# Editing a nanobody against the KH-like domain of Der

The target is the KH-like domain of Der, a bacterial GTPase involved in ribosome assembly, here from Citrifermentans bemidjiense. The site is a stretch of β-strands, bordered by a helix and by loops that carry charged side chains.

Target sequence: KRVTTGELNRVFTQAVDENHAPLSAGRRVKFYFATQVAVKPPSFVVFTNCPEGIHFSYERYIMNRFREAFGFNGTPLKLIFRGRD

The binder is a 120-residue nanobody, numbered sequentially along its chain and not by an antibody scheme.

Starting sequence: EVQLAESGGGLVEPGGSLRLSCAASGRTLGIIRMGWGRQAPGKQRELVATINIGGRTKYVDSVKGRFTISRDNAKNTVYLQMNSLKPEDTAVYYCNAKRITADLRESYSWGQGTQVTVSS

A model of the two together, with the target as the first chain:
Amino acid sequence: KRVTTGELNRVFTQAVDENHAPLSAGRRVKFYFATQVAVKPPSFVVFTNCPEGIHFSYERYIMNRFREAFGFNGTPLKLIFRGRD
Amino acid sequence: EVQLAESGGGLVEPGGSLRLSCAASGRTLGIIRMGWGRQAPGKQRELVATINIGGRTKYVDSVKGRFTISRDNAKNTVYLQMNSLKPEDTAVYYCNAKRITADLRESYSWGQGTQVTVSS
């Protein structure tokens, strides 16, 4: 299943606003945008200032928000965090 | 493969305006940036304007204030509004797209180009 970039980013932004990411080594984690890069399995790249500082529990939180919003319940998802170009 | 289709080129007098369009089709998943490059005779191709999926734009100095790039978020289409055209803007203008894959590899695609000629 392919999700539009607009809907993906609306859901992503809402999820972050409702539950902010924990600090990473004292730094505020910023998220810039997300894009879908694959459909089998649904895979998403999230651009951030701290790609290696995202807590596993926070990654799971975002994945569950995507599952709920886009109907991926019971589906393996892939989240990939990357620094900004 | 992503296919890029440019339109809107032509002949215009100095000081005039043109609007270029580029539509992406085919393998559009993972496009994170679209833009325009240009190549004048005897010169290397240069990127002149880009826009990413977050809306951030970049321009080379020679076109700042005259060219505006925009994107239709509902479609994989990018536009270049070119105002105050000068003879030195004469070139073939190519649409460009940057894709990222799930293993974070980046690739670039170019269209076939549209001629813009600014007659002196």

All structures and binding changes here are predictions from a computational model, not experimental observations. Each variant is made from the best design so far, called the baseline, and compared with it.

All three binding loops reach the target at the start. In CDR1, L29 rests against the target's R2, Q36, V37 and A38, while G30 pairs its backbone with that of Q36. In CDR2, I53 lies against the target's T5, F33 and T35. In CDR3, I100 meets the target's R82, and L104 sits on V45 and I80.

## The strand face under CDR1 and CDR3

The first variant combines G30V and I32L in CDR1, and the modelled interaction becomes much weaker. In the baseline, G30 makes its backbone hydrogen bond to the target's Q36 and I32 packs against the target's F47. The variant cannot be placed on the target with confidence. A branched valine could crowd the backbone pairing, and leucine could fit differently against F47, but this variant does not separate the two effects. Neither edit is kept.

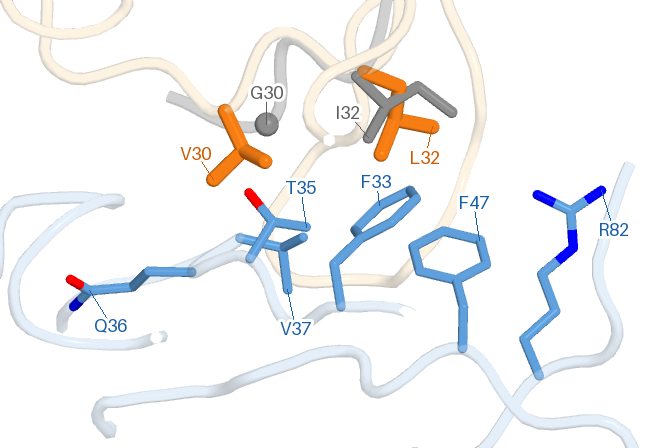
G30V and I32L laid onto the earlier design's pose near target residues F33, T35, Q36, V37 and F47, with old side chains in gray, new ones in orange and the target's residues in blue. Here and below, any dashes link polar atoms that lie close in one sampled model; the text counts only contacts that most of the models share.

L104F, in CDR3, strengthens the modelled interaction. Leucine touches the target's V45 and I80, whereas phenylalanine keeps both and extends to V37, S43 and K78. The binder's I100 also gains contact with V37 and V45. The broad ring probably covers this largely nonpolar patch more fully, and may help its neighbour settle there too. F104 enters the baseline.

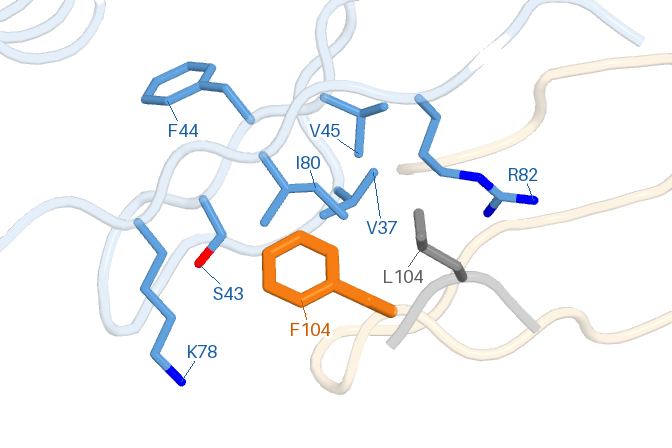
L104F with target residues V37, S43, V45, K78 and I80.

Pairing I53H in CDR2 with F104Q in CDR3 leaves the modelled interaction far weaker. Before the edits, I53 lies on the target's T5 and F33, and F104 covers the patch around V45 and I80. Afterwards no reliable binding arrangement emerges. Both edits put a more polar side chain in place of a hydrophobic one, which may give up favorable burial at separate parts of the site. Their individual shares are unknown, and the baseline stays as it is.

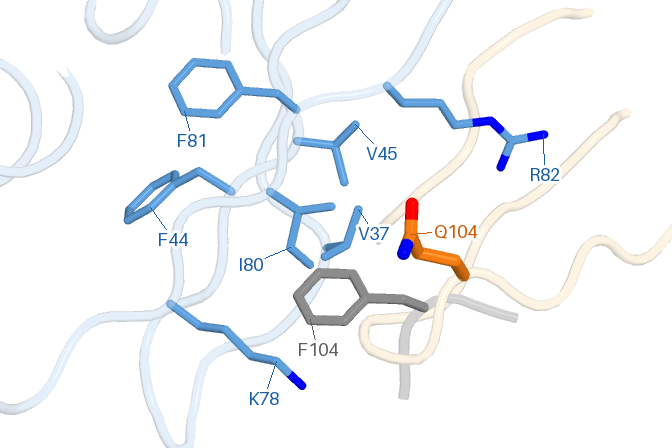
F104Q with target residues V37, V45, K78, I80 and R82.

## The F33 region and the neighbouring strands

With I53V alone, the modelled interaction is about the same. The shorter valine still packs against the target's F33 but no longer reaches T5. Losing the T5 contact apparently costs little while a nonpolar side chain stays on the aromatic ring. The baseline keeps isoleucine.

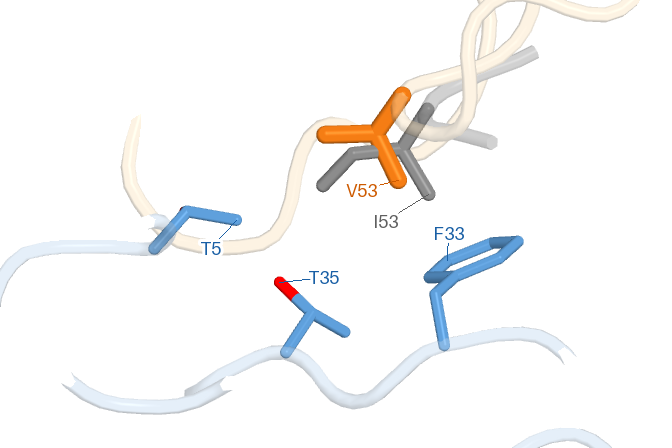
I53V with target residues T5, F33 and T35.

N52A in CDR2 together with I100L in CDR3 also leaves the modelled interaction essentially unchanged. N52 only grazes the target's F33, R84 and D85, and alanine makes no lasting contact. L100 meets the same target residues as I100, namely V37, V45 and R82. Elsewhere, the binder's A102 gains a backbone hydrogen bond to the target's K78, with no net benefit. Trimming a marginal side chain and swapping similar hydrophobic ones seem to be tolerated together, but neither edit is carried forward.

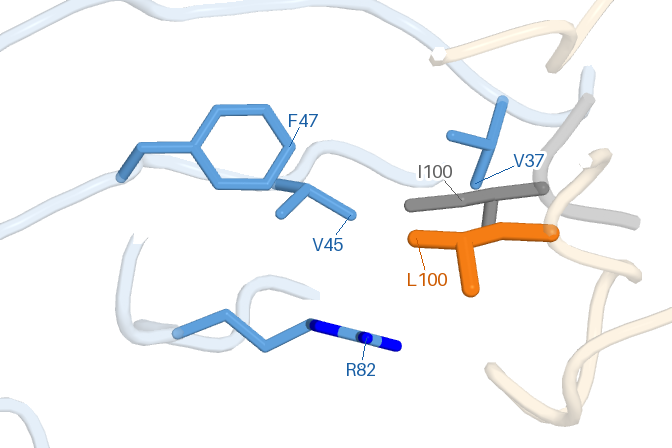
I100L with target residues V37, V45, F47 and R82.

The next variant carries G54S in CDR2 and I100P in CDR3, and the modelled interaction weakens sharply. In the baseline, G54 just brushes the target's F33, while I100 packs against V37, V45 and R82. The model finds no dependable placement for the variant. Proline restricts the backbone and removes its amide hydrogen, so it could distort CDR3, though a contribution from the serine cannot be excluded. Both edits are dropped.

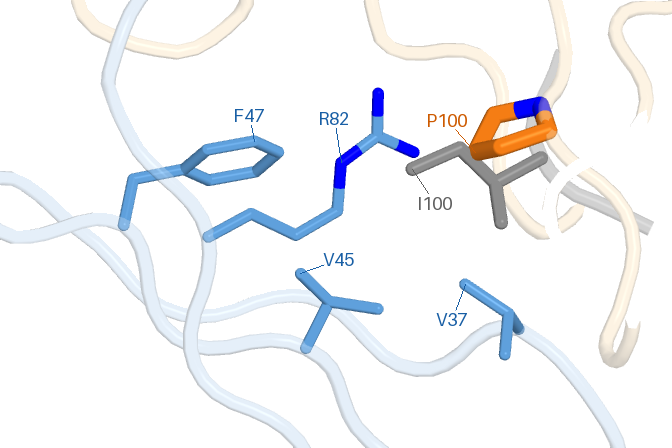
I100P laid onto the earlier design's pose, with target residues V37, V45, F47 and R82.

G30A, a single edit in CDR1, makes the modelled interaction much weaker. Glycine forms the backbone hydrogen bond with the target's Q36, and with alanine the complex is no longer confidently predicted. One added methyl group is enough to do this. The likely reason is that the close approach to the strand leaves no room for a side chain, or requires a backbone shape that favors glycine. Either would also fit the earlier variant containing G30V. G30 stays.

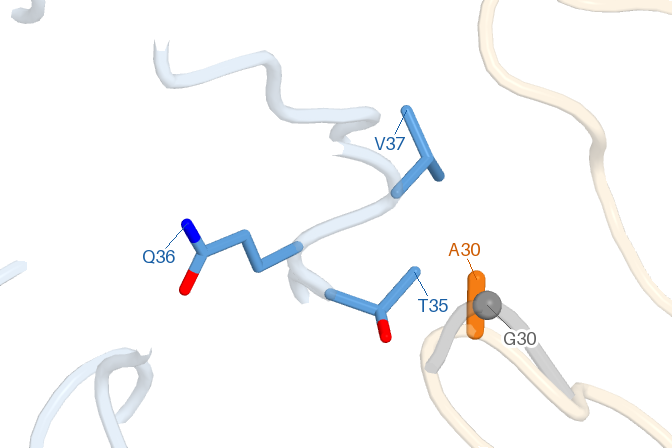
G30A with target residues T35, Q36 and V37.

The modelled interaction gets stronger with I53L in CDR2. The baseline's isoleucine packs against the target's T5 and F33, and leucine adds T35, while the binder's I100 loses its contact with the target's R82. Leucine is the same size as isoleucine but branches farther from the backbone, which may suit this surface better. Since shortening to valine changes little, shape looks like a better explanation than size. L53 joins the baseline.

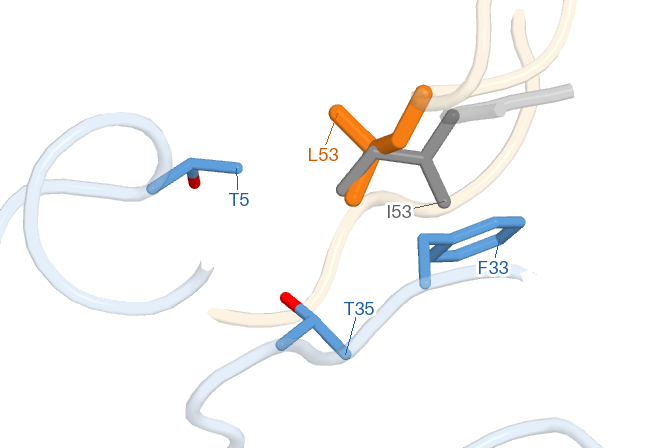
I53L with target residues T5, F33 and T35.

F104L restores the starting residue in CDR3, and the modelled interaction is far weaker for it. In this baseline, F104 packs against the target's V37, S43, V45, K78 and I80 and makes a backbone hydrogen bond to R82. Leucine packs against V45, I80 and R82, but loses the rest, including the hydrogen bond. The binder's I100 regains R82 and gives up V37. This mirrors the L104F result and supports the idea that the ring's wider coverage matters. The baseline retains F104.

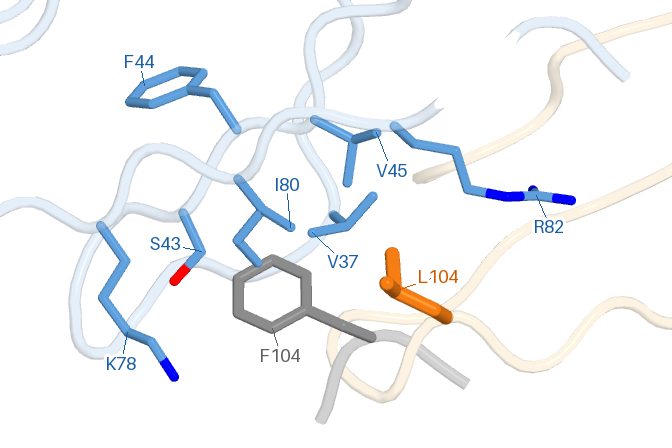
F104L with target residues V37, S43, V45, K78, I80 and R82.

## Around the target's R2 and R84

L29K, in CDR1, greatly weakens the modelled interaction. Leucine nestles among the target's R2, Q36, V37 and A38, whereas the lysine variant has no trustworthy position on the target. Lysine would bring a positive charge close to R2 and replace a compact hydrophobic group with a flexible chain. Both changes plausibly work against it, and the edit is discarded.

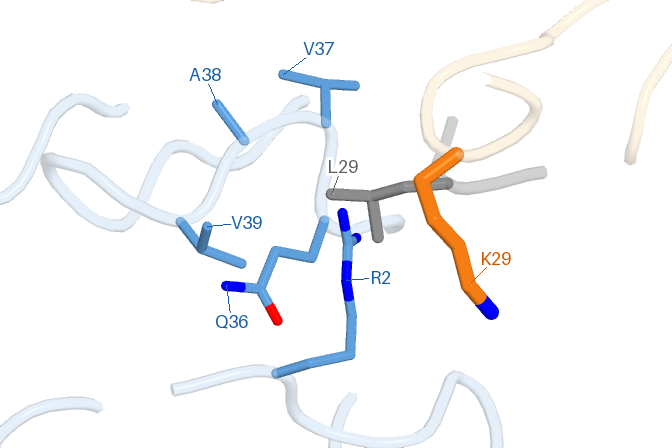
L29K with target residues R2, Q36, V37 and A38.

With L29V, the modelled interaction is again much weaker. Valine still touches the target's R2 and V37 but loses Q36 and A38. No charge is introduced here, so being hydrophobic is evidently not enough. The position seems to need leucine's reach and shape, in contrast to position 53, where valine is tolerated. L29 remains in the baseline.

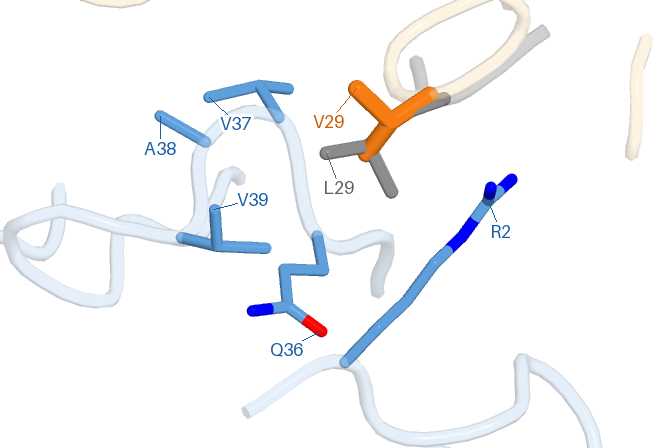
L29V with target residues R2, Q36, V37 and A38.

Introducing N52D and G54D together in CDR2 gives a stronger modelled interaction. In the baseline, N52 and G54 make only glancing contact with the target's F33. Each new aspartate forms a salt bridge with the target's R84, and D54 also packs against F33. The binder's own R56 lies near R84 in the starting design, so the added negative charge may also ease repulsion between the arginines. Neither edit is tested alone, so the gain belongs to the pair, and both pass into the baseline.

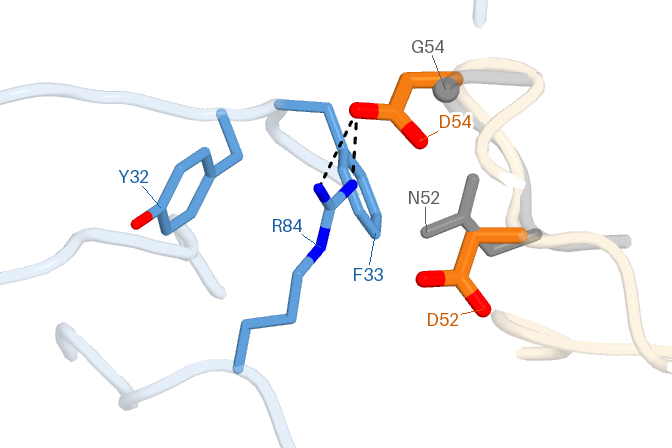
N52D and G54D with target residues Y32, F33 and R84.

T28R in CDR1 weakens the modelled interaction. Threonine hydrogen-bonds to the target's R2, while arginine holds no steady contact with the target. A small hydroxyl can accept a hydrogen bond from R2, whereas a second arginine is a poor acceptor and carries the same charge. That mismatch probably accounts for the loss, and T28 is kept.

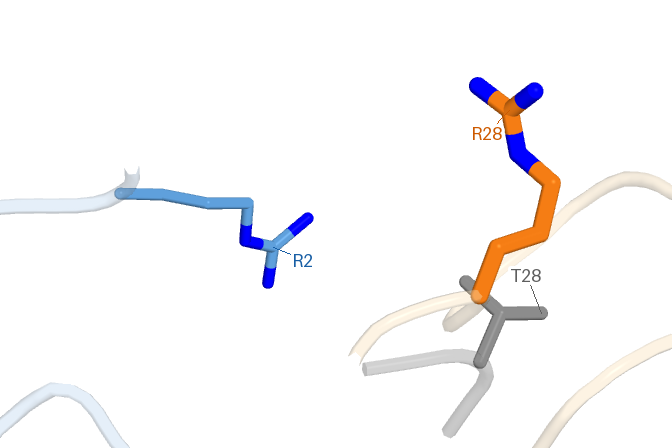
T28R with target residue R2.

## CDR1 and CDR3 along the V37 strand

F104L is tried again, now with both CDR2 aspartates present, and the modelled interaction gets weaker. Leucine preserves the backbone hydrogen bond to the target's R82 and the packing on I80, but loses V37, S43, V45 and K78. Because the hydrogen bond survives, reduced side-chain coverage is the likelier cause. The penalty is smaller than before, perhaps because the salt bridges help hold the complex together. The baseline is unchanged.

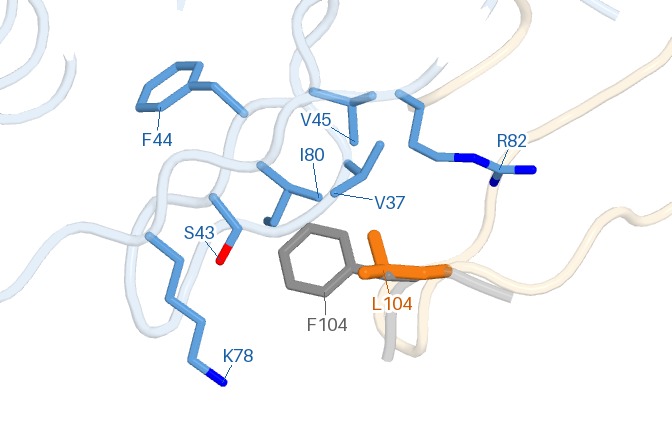
F104L with target residues V37, S43, V45, K78, I80 and R82.

Under I31R, in CDR1, the modelled interaction becomes far weaker. Isoleucine makes only a faint contact with the target's T35, yet the arginine variant cannot be docked with confidence. That faint contact does not explain so large a loss. I31 may support the loop's shape next to G30, or a long charged side chain may be hard to fit against the strands. The edit is not adopted.

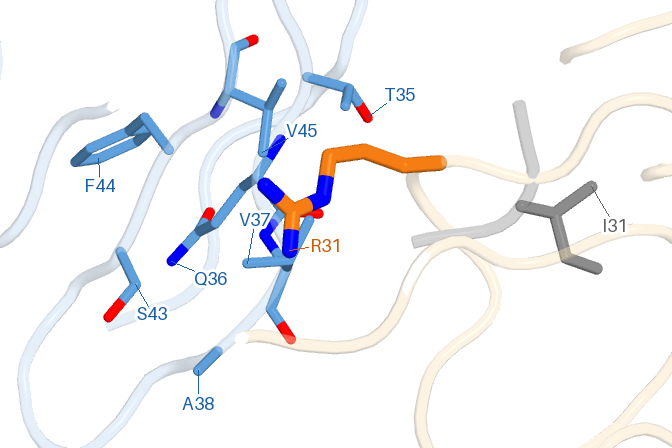
I31R laid onto the earlier design's pose, with target residues T35, Q36, V37, S43 and V45.

Combining G30H in CDR1 with F104R in CDR3 produces a much weaker modelled interaction. The baseline has G30 paired with the backbone of the target's Q36 and F104 spread over the patch around V45 and I80, while the variant yields no credible arrangement. Histidine adds bulk where even alanine is poorly tolerated. Arginine puts a positive charge on a largely nonpolar surface flanked by the target's K78 and R82. Either could be responsible, and neither is carried forward.

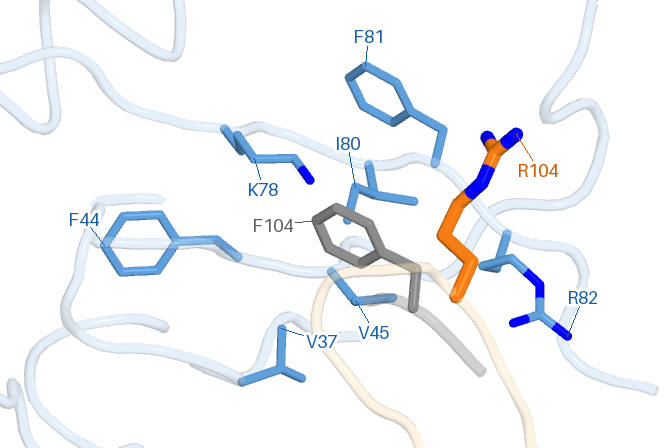
G30H and F104R form the variant whose F104R edit is shown with target residues V37, V45, K78, I80 and R82.

## The whole interface

The best design overall carries N52D, I53L, G54D and L104F. Its modelled interaction is far stronger than that of the starting nanobody, and its interface is predicted with confidence.

Final sequence: EVQLAESGGGLVEPGGSLRLSCAASGRTLGIIRMGWGRQAPGKQRELVATIDLDGRTKYVDSVKGRFTISRDNAKNTVYLQMNSLKPEDTAVYYCNAKRITADFRESYSWGQGTQVTVSS

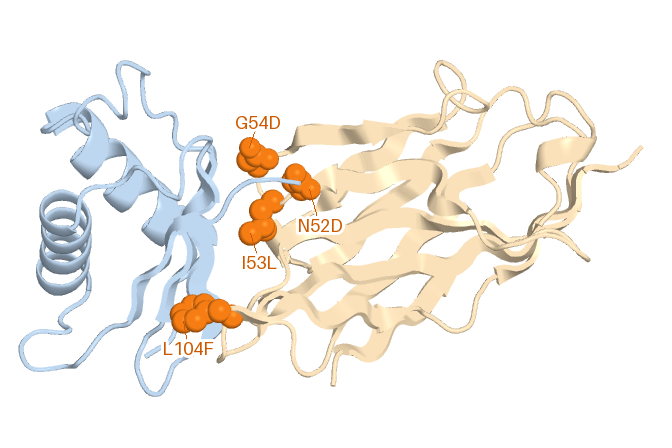
The whole final complex, with the target in pale blue, the binder in pale orange and the side chains that differ from the start as orange spheres.

In CDR1, the predictions favor a close fit to the target's strand around Q36. That means glycine at binder position 30 for the backbone pairing, leucine at 29 to reach Q36 and A38, and threonine at 28 to hydrogen-bond with R2. The binder's I32 packs against the target's F33, T35 and F47, and its R33 forms a salt bridge with D85, although neither position is tested alone.

In CDR2, they favor leucine at 53 against the target's T5 and F33, flanked by aspartates at 52 and 54 that pair with R84. In CDR3, they favor phenylalanine at 104 to cover the target's V37, S43, V45, K78 and I80, with an aliphatic residue at 100 on V37.

The predictions argue against adding a side chain at binder position 30, shrinking 29 or 104, and placing positive charge at 28, 29 or 31. Polar residues at 53 and 104 and proline at 100 also look risky, though that evidence comes only from combined edits.